# Tuning a minibinder against a PIN domain protein

The target is a PIN domain-containing nucleic acid-binding protein from the TACK group.

Target sequence: MLHRGYKTLIGAISIITVVEWPPSLLYVPEVLYPTKEDYKTAVEWQMKLREIGNPLPAADLVIAATALNNDMTLVTLDSHFQIIGEIEPKLRLEILQF

Starting binder: QRRVDVSEAFEEAVDEAAEIFEDADDEELEEIAEELAELMFGYLLRFFSARARRRGGYRYLFSFSRRHAEELGRRLLDELARRLRRRRQ

Predicted complex (target, then binder):
Amino acid sequence: MLHRGYKTLIGAISIITVVEWPPSLLYVPEVLYPTKEDYKTAVEWQMKLREIGNPLPAADLVIAATALNNDMTLVTLDSHFQIIGEIEPKLRLEILQF
Amino acid sequence: QRRVDVSEAFEEAVDEAAEIFEDADDEELEEIAEELAELMFGYLLRFFSARARRRGGYRYLFSFSRRHAEELGRRLLDELARRLRRRRQ
């Protein structure tokens, strides 16, 4: 259980991402657990997204909500997170480009 | 910023992978895709840590699915195979 092998690294990952890809634990200095507020935010977003025909997977919404509610920038390969930005302009998002 | 160019981190990961797996044949390469994904993830973390230091107080949350790990592993594997073939010629 070595969550702190990289003390000079700056970054966090959601426990949801750990469940989806457990090797992520080996490198990340901080693991965050969604709060009740994060789930509330995700529900509110999904309600809005359904109204415009663009619902997203629940896990993605909760991860993005965790980033927003912790004042963090979400880093991802998935451009579909940009859809959240249309209903939540405060979400900071960086999409990897190779 | 919405898009971040990580080609430099990718090239560094491929360089290290080529050193580690210098003698791997095609069958061995197929068996290491997850190790390559882990290697790439480490280089991404280093890249964003340096970026965060330059931007003072910037905090990142990484989202990364199993499908993304498979995609990164495949990307590295393809480039690694290409480089190893060139070294042998």

Nothing here is measured in a laboratory: every structure and every outcome is a computed prediction.

## Helices 2 and 3

Problem: The binder's L45, in helix 2, touches target Y27 and V28, and its L72, in helix 3, touches target L77 and F98. How does L45A+L72Y alter recognition of the target?

Solution: Predicted recognition worsens sharply. Y72 keeps the leucine's partners, but A45 now faces target K7, T8 and L9, and binder A37 and E38 leave target W21. Helix 2 may have shifted through lost hydrophobic bulk at 45, crowding at 72, or both. The starting design remains the current lead.

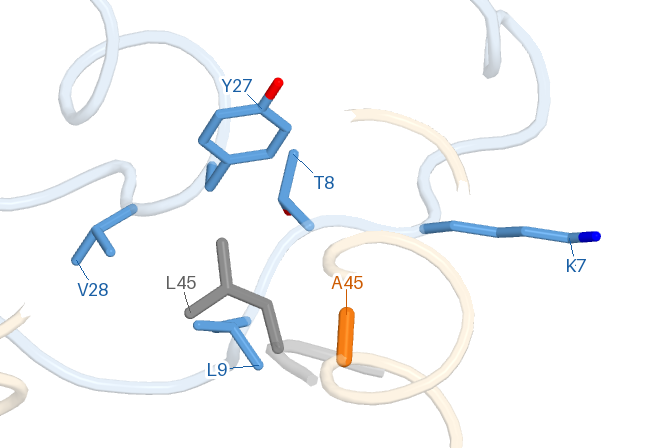
L45A with target K7, T8, L9, Y27 and V28, showing the old side chain in gray, the new in orange and target residues in blue. Throughout, dashed lines are the polar contacts of just the one model drawn; the text follows the consensus of the predictions, so the two can differ.

Problem: Binder M40, in helix 2, only grazes target F98. If M40F were the only difference from the current lead, would binding remain the same?

Solution: No, it is predicted to decrease. F40 does reach target F98, but helix 2 loses contacts with target W21, P23 and S24. A rigid ring may fit less easily than flexible methionine, gaining locally at a cost elsewhere. The mutation is dropped.

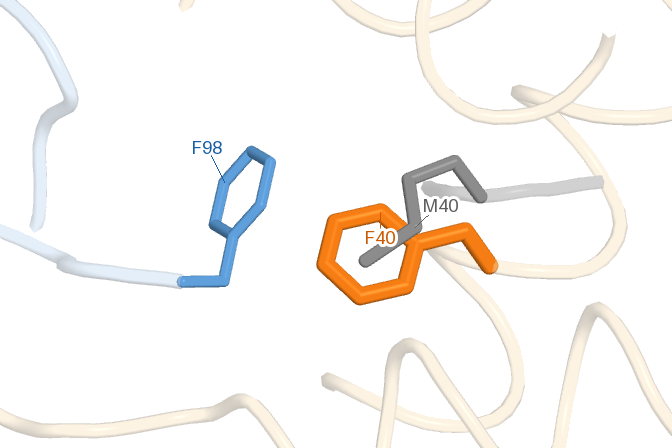
M40F beside target F98.

Problem: Binder E38, in helix 2, lies against target W21, P23 and Y27, while binder A69, in helix 3, also touches W21. If we introduce E38L+A69M, should we expect improvement?

Solution: No, expect no meaningful change. Both new side chains keep the old partners, while binder A37 and F64 lose target W21. Extra hydrophobic bulk may simply redistribute the packing around this tryptophan. The current lead stays.

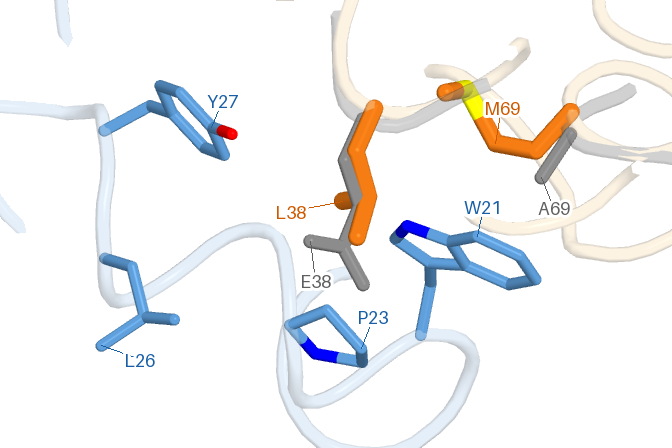
E38L+A69M with target W21, P23, L26 and Y27.

## The two strands and the flanking helices

Problem: In strand 1, binder R2 makes a backbone hydrogen bond with target I95. In strand 2, binder L61 sits among target A12, I13, I63, T66, A67 and M72, its backbone bonded to T73 and V75. Does the R2V+L61F variant lose affinity?

Solution: No, predicted affinity is preserved. V2 adds a backbone bond to target L93, and F61 keeps the leucine's contacts while reaching target S14 and L32. The pocket seems to accept a ring, but leucine may already fill it adequately. Neither mutation is kept.

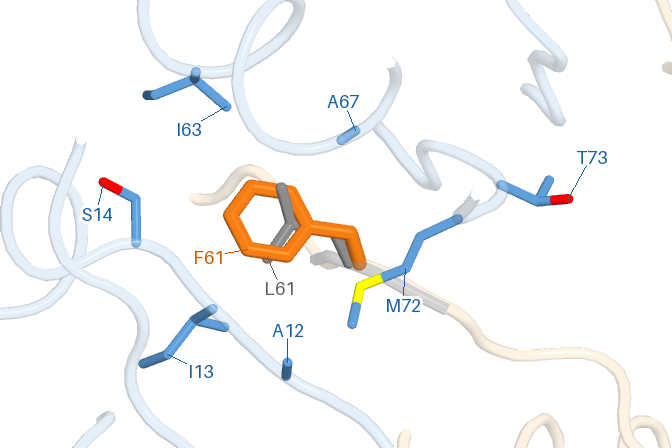
L61F among target A12, I13, S14, I63, A67, M72 and T73.

Problem: Binder G42, in helix 2, has no lasting contact with the target. How does G42M alter recognition?

Solution: Predicted recognition improves. M42 reaches target Y6 and Y27, and binder R46 also meets Y6, although binder F41 and L45 lose target V28. Methionine probably helps by covering aromatic surface that glycine cannot reach, and it also favors a helix more than glycine does. This variant becomes the current lead.

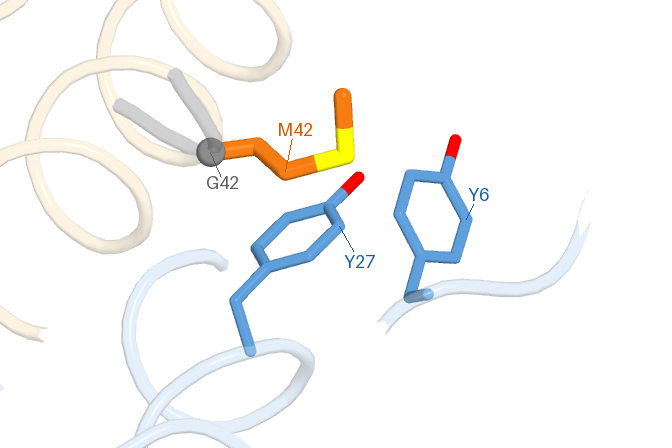
G42M with target Y6 and Y27.

Problem: Binder R3, in strand 1, brushes target S79, Q82, I95 and Q97. Binder R66, in helix 3, brushes target E20 and W21. With R3H+R66A as the only difference, would binding remain the same?

Solution: Yes, predicted binding stays about the same. H3 settles against target I95 and Q97, and the backbone of A66 hydrogen-bonds to target E20. Both arginines were peripheral, which may be why replacing them costs little. The current lead is unchanged.

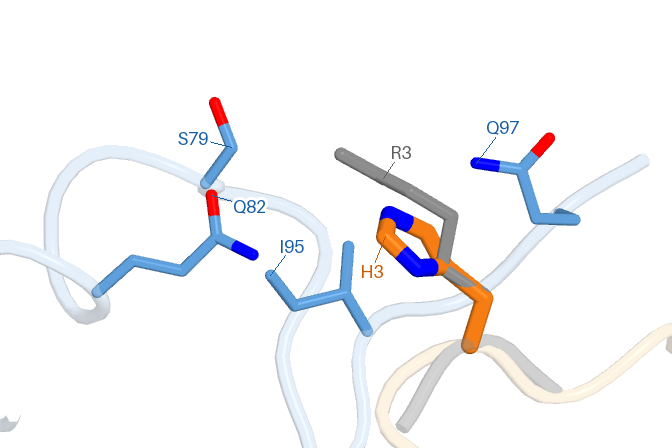
R3H with target S79, Q82, I95 and Q97.

Problem: Binder S63, just after strand 2, shares a backbone hydrogen bond with target V75, and binder R3 again offers only glancing contacts. Should we expect R3H+S63T to improve the binder?

Solution: No, the prediction hardly moves. H3 again meets target I95 and Q97. T63 keeps the backbone bond, hydrogen-bonds to target T17 and touches target T76 and F81. These added contacts bring no evident benefit, and the pair is set aside.

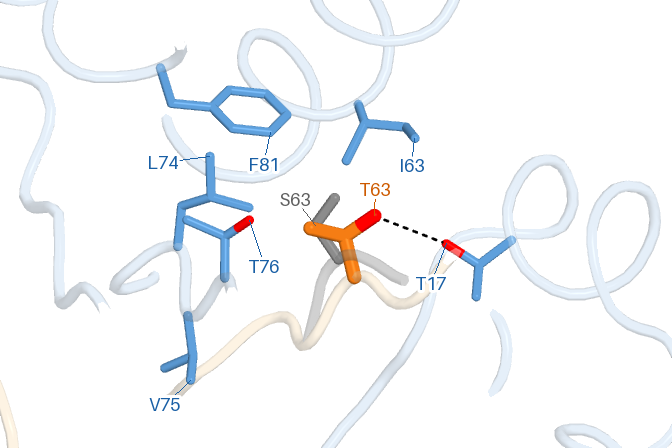
S63T with target T17, I63, L74, V75, T76 and F81.

Problem: Binder F48, in helix 2, rests on target V75 and L96, and the binder's loop residue S65 just reaches target E20. Does the F48V+S65N variant lose affinity?

Solution: No, it is predicted to gain affinity. V48 keeps both hydrophobic partners, and N65 makes fuller contact with target E20. Binder R59 gains a salt bridge to target E30 and binder V4 meets target L96, while binder M42 loses target Y6. The smaller valine may let the binder seat better, or the longer asparagine may help, but their effects cannot be separated. Both join G42M in the current lead.

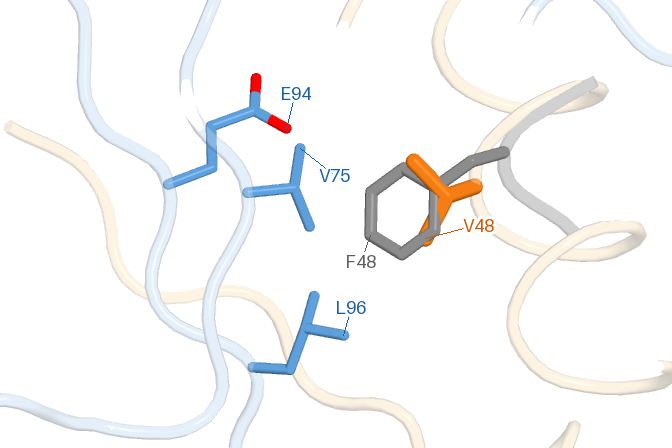
F48V with target V75, E94 and L96.

## Along the strand pairings

Problem: Binder R2 now makes backbone bonds with target L93 and I95, while binder R3 hydrogen-bonds to target Q82 and touches Q97. How does R2P+R3H alter recognition?

Solution: Predicted recognition is essentially unchanged. P2 keeps the bond to target I95 but loses L93, consistent with proline having no backbone NH to donate. H3 trades the bond to target Q82 for contact with I95. The tip of the strand appears forgiving, and the current lead stands.

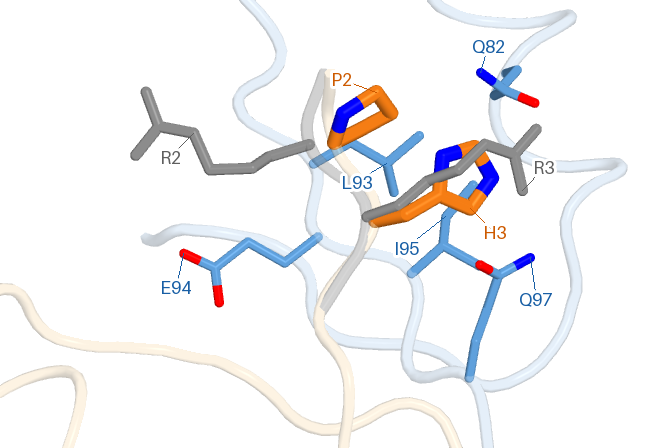
R2P+R3H with target Q82, L93, E94, I95 and Q97.

Problem: Binder F62, in strand 2, bonds through its backbone to target A12 and lays its ring against target V75 and L96. Would binding remain the same with F62Y alone?

Solution: No, it is expected to decrease. Y62 hydrogen-bonds to the backbone of target I10 and touches G11, I13 and V75, but leaves L96. Binder Y58 also loses target T73 and E94. Satisfying the new hydroxyl may pull the ring from its hydrophobic seat and disturb the nearby loop. Phenylalanine stays.

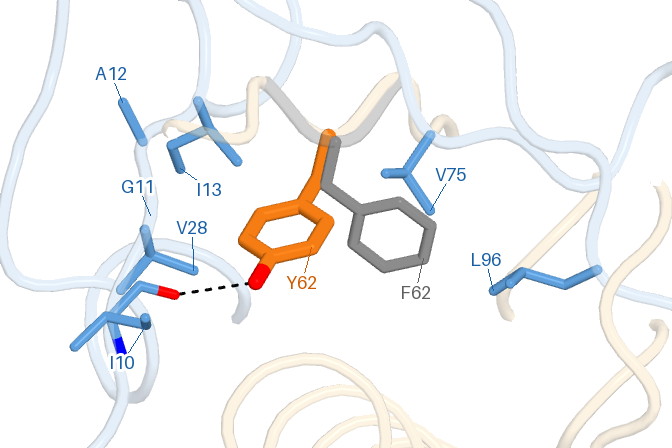
F62Y with target I10, G11, A12, I13, V28, V75 and L96.

Problem: Binder V4, in strand 1, touches target E94 and L96 and makes backbone bonds with target I95 and Q97. If we introduce V4S, should we expect improvement?

Solution: No, expect a decline. S4 merely skims target Q97, and the backbone bonds from binder positions 2 and 4 disappear. Valine is hydrophobic, branched and well suited to strands, so it probably holds this segment in place in a way that small, polar serine cannot. The mutation is discarded.

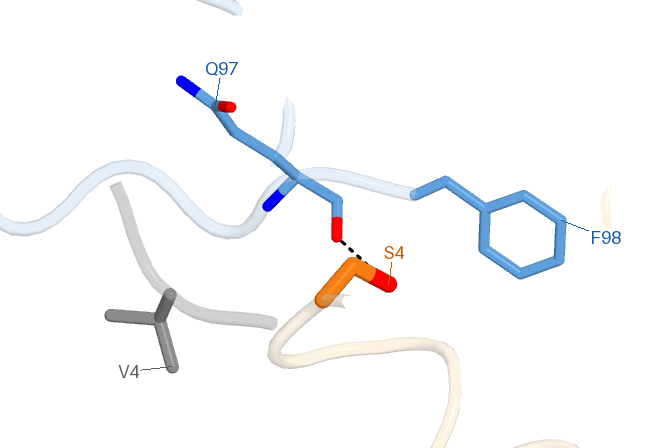
V4S near target Q97 and F98, with the old binder laid onto the new pose.

Problem: Binder Y60, in strand 2, touches target I10, G11, T73 and V75, with a backbone bond to target A12. Does the Y60F variant lose affinity?

Solution: No, modelled affinity holds. F60 reproduces all of those contacts, suggesting that the hydroxyl contributes little. With nothing gained, the current lead keeps tyrosine.

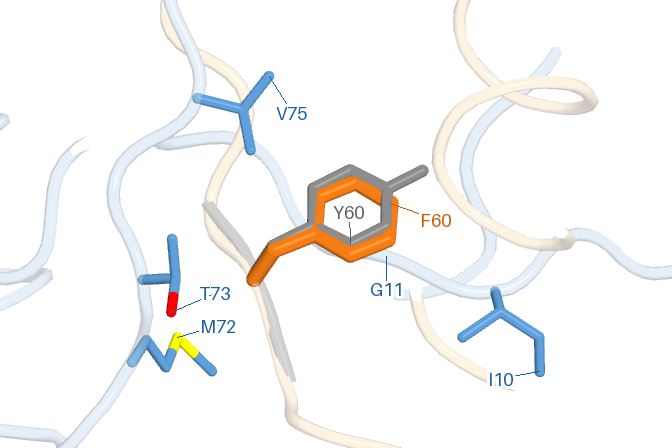
Y60F with target I10, G11, M72, T73 and V75.

Problem: Consider the same binder tyrosine, with its ring against target I10, G11, T73 and V75. How does Y60I alter recognition?

Solution: Predicted recognition is again about the same. I60 loses target I10 and T73 but retains G11, V75 and the backbone bond to A12. Together, these variants suggest that a hydrophobic, strand-friendly residue is enough here, aromatic or not. The current lead stays.

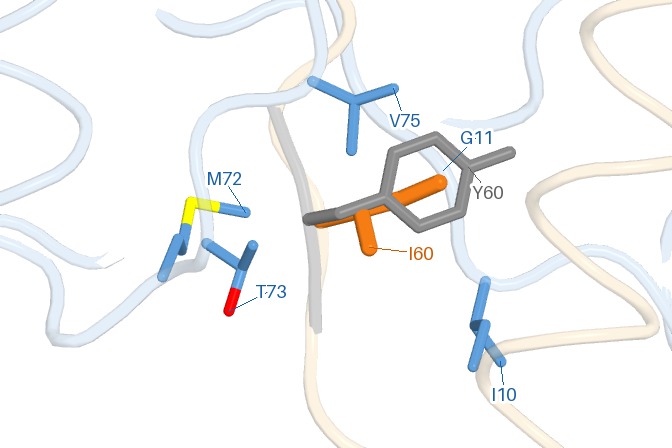
Y60I with target I10, G11, M72, T73 and V75.

## Helix 3, the loops and the rim

Problem: Binder L72, in helix 3, contacts target L77 and F98. If L72A were the only difference, would binding remain the same?

Solution: Yes, it is predicted to stay much the same, although A72 has only a faint contact with target F98. The leucine's packing therefore seems dispensable. Tolerating a smaller residue does not show that the earlier, larger tyrosine was harmless. The mutation is not carried forward.

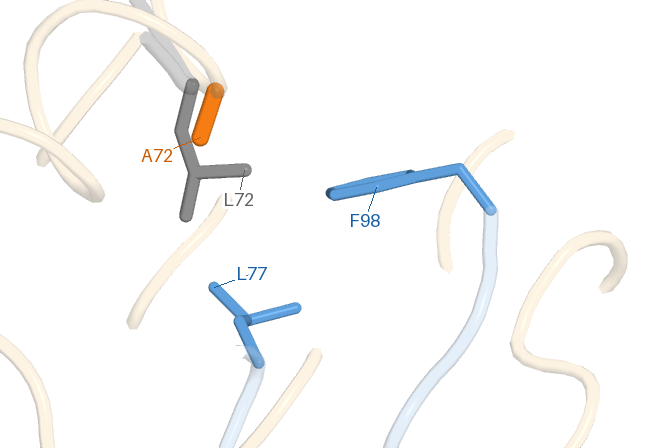
L72A with target L77 and F98.

Problem: Binder R3 contacts target Q82 and Q97. The binder's loop residue F64 touches target W21 and L77, with its backbone bonded to target T17. Should R3F+F64W improve the binder?

Solution: No, expect little difference. F3 lies against target I95 and Q97. W64 keeps the old contacts and adds packing with target T17, while binder N65 loses target E20. There appears to be room for the larger ring but no net reward, so the current lead stands.

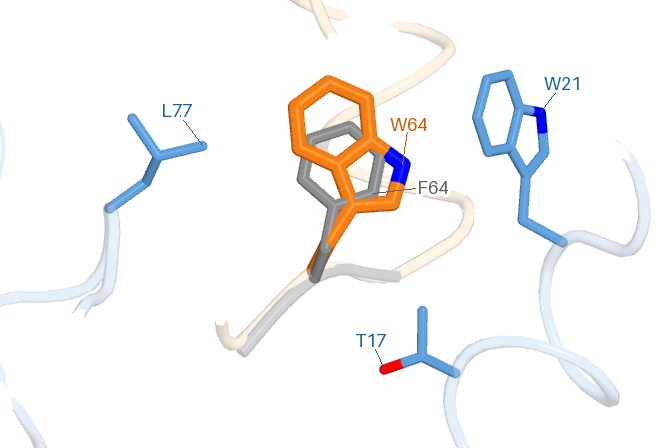
F64W with target T17, W21 and L77.

Problem: Binder E16, in helix 1, has only a slight contact with target M1, while binder R3 hydrogen-bonds to target Q82 and touches Q97. Does the R3F+E16L variant lose affinity?

Solution: No, predicted affinity is preserved. F3 again exchanges target Q82 for I95, and L16 finds no stable partner on the target. Position 16 is probably too far from the interface for added hydrophobicity to help. Neither mutation is adopted.

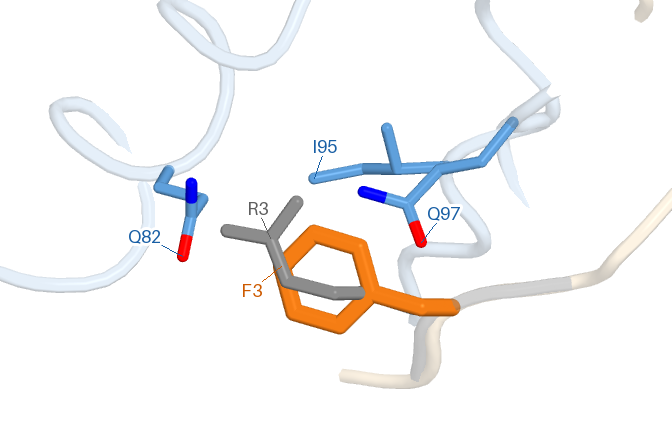
R3F with target Q82, I95 and Q97.

Problem: Binder R75, in helix 3, leans on the target's last residue, F98. How does R75I alter recognition?

Solution: Recognition is predicted to be unchanged, even though the shorter I75 makes no persistent target contact. As with L72A, this side of helix 3 seems to bear little load, perhaps because binder V6, F10 and M40 also cover target F98. The current lead is retained.

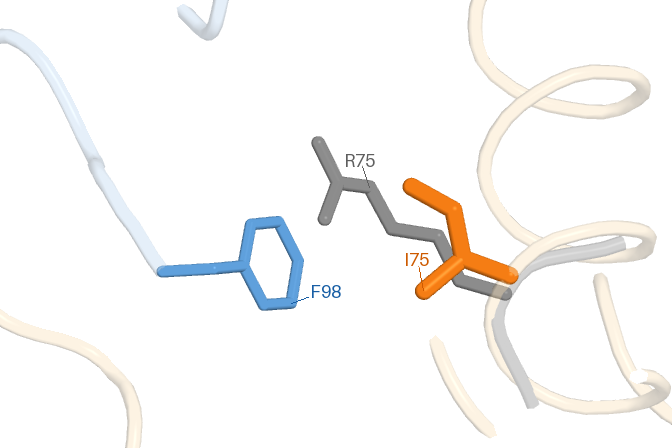
R75I near target F98.

Problem: Binder A37, in helix 2, grazes target W21. Binder Y58, in the loop before strand 2, touches target T73 and E94 and hydrogen-bonds to E94. With A37V+Y58I as the only difference, would binding remain the same?

Solution: No, predicted binding decreases. V37 gains contact with target W21, but I58 loses target E94 and hardly reaches T73. Binder R59 loses its salt bridge to target E30, though binder R55 gains one to E94. Losing tyrosine's reach and hydroxyl is a plausible cause, but crowding by valine cannot be excluded. The pair is dropped.

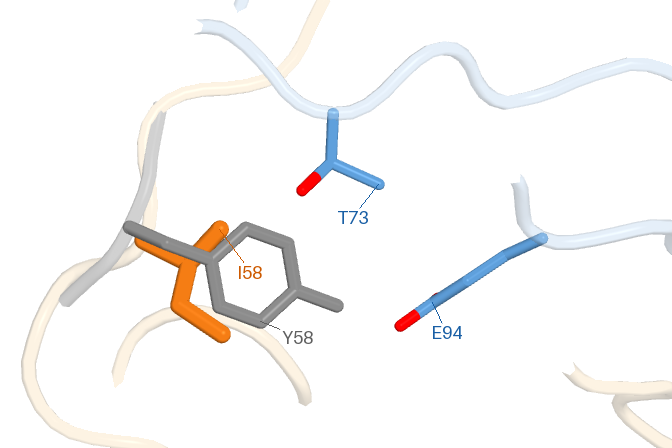
Y58I with target T73 and E94.

## The whole interface

The best design carries G42M+F48V+S65N. It is predicted to bind far better than the starting design, and its interface is modelled with confidence.

Final binder: QRRVDVSEAFEEAVDEAAEIFEDADDEELEEIAEELAELMFMYLLRFVSARARRRGGYRYLFSFNRRHAEELGRRLLDELARRLRRRRQ

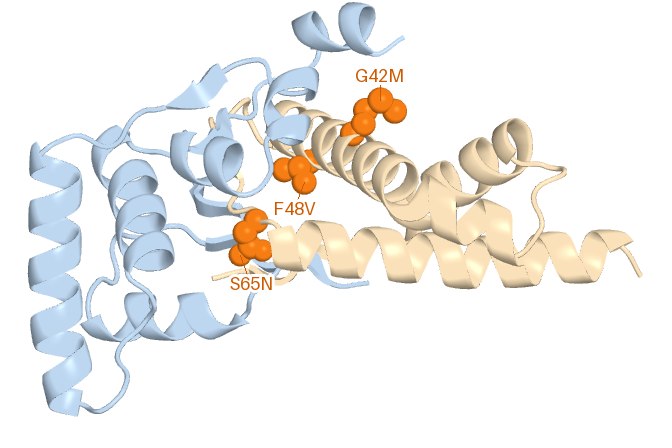
The final complex, with the target pale blue, the binder pale orange and the side chains that differ from the start as orange spheres.

The predictions favor a binder that pairs backbone to backbone with the target in two places: strand 1 along target L93 to Q97, and strand 2 with target A12, T73 and V75. On the binder, these pairings go with valine at 4, a hydrophobic residue at 60, leucine or phenylalanine at 61, and phenylalanine at 62.

In binder helix 2, the predictions favor methionine over glycine at 42, facing target Y27, which binder E38, F41 and L45 also cover. Valine at 48, over target V75 and L96, is favored together with asparagine at 65, beside target E20. Binder Y58, bonded to target E94, appears worth keeping, whereas binder positions 2, 3, 16, 66 and 75 tolerate the changes tried, and 72 tolerates alanine.

The predictions argue against serine at binder position 4, an added hydroxyl at 62, phenylalanine at 40, and the pairs L45A+L72Y and A37V+Y58I. They favor reaching uncovered hydrophobic surface while preserving the strand pairings, and give little reward for extra bulk where the target is already covered.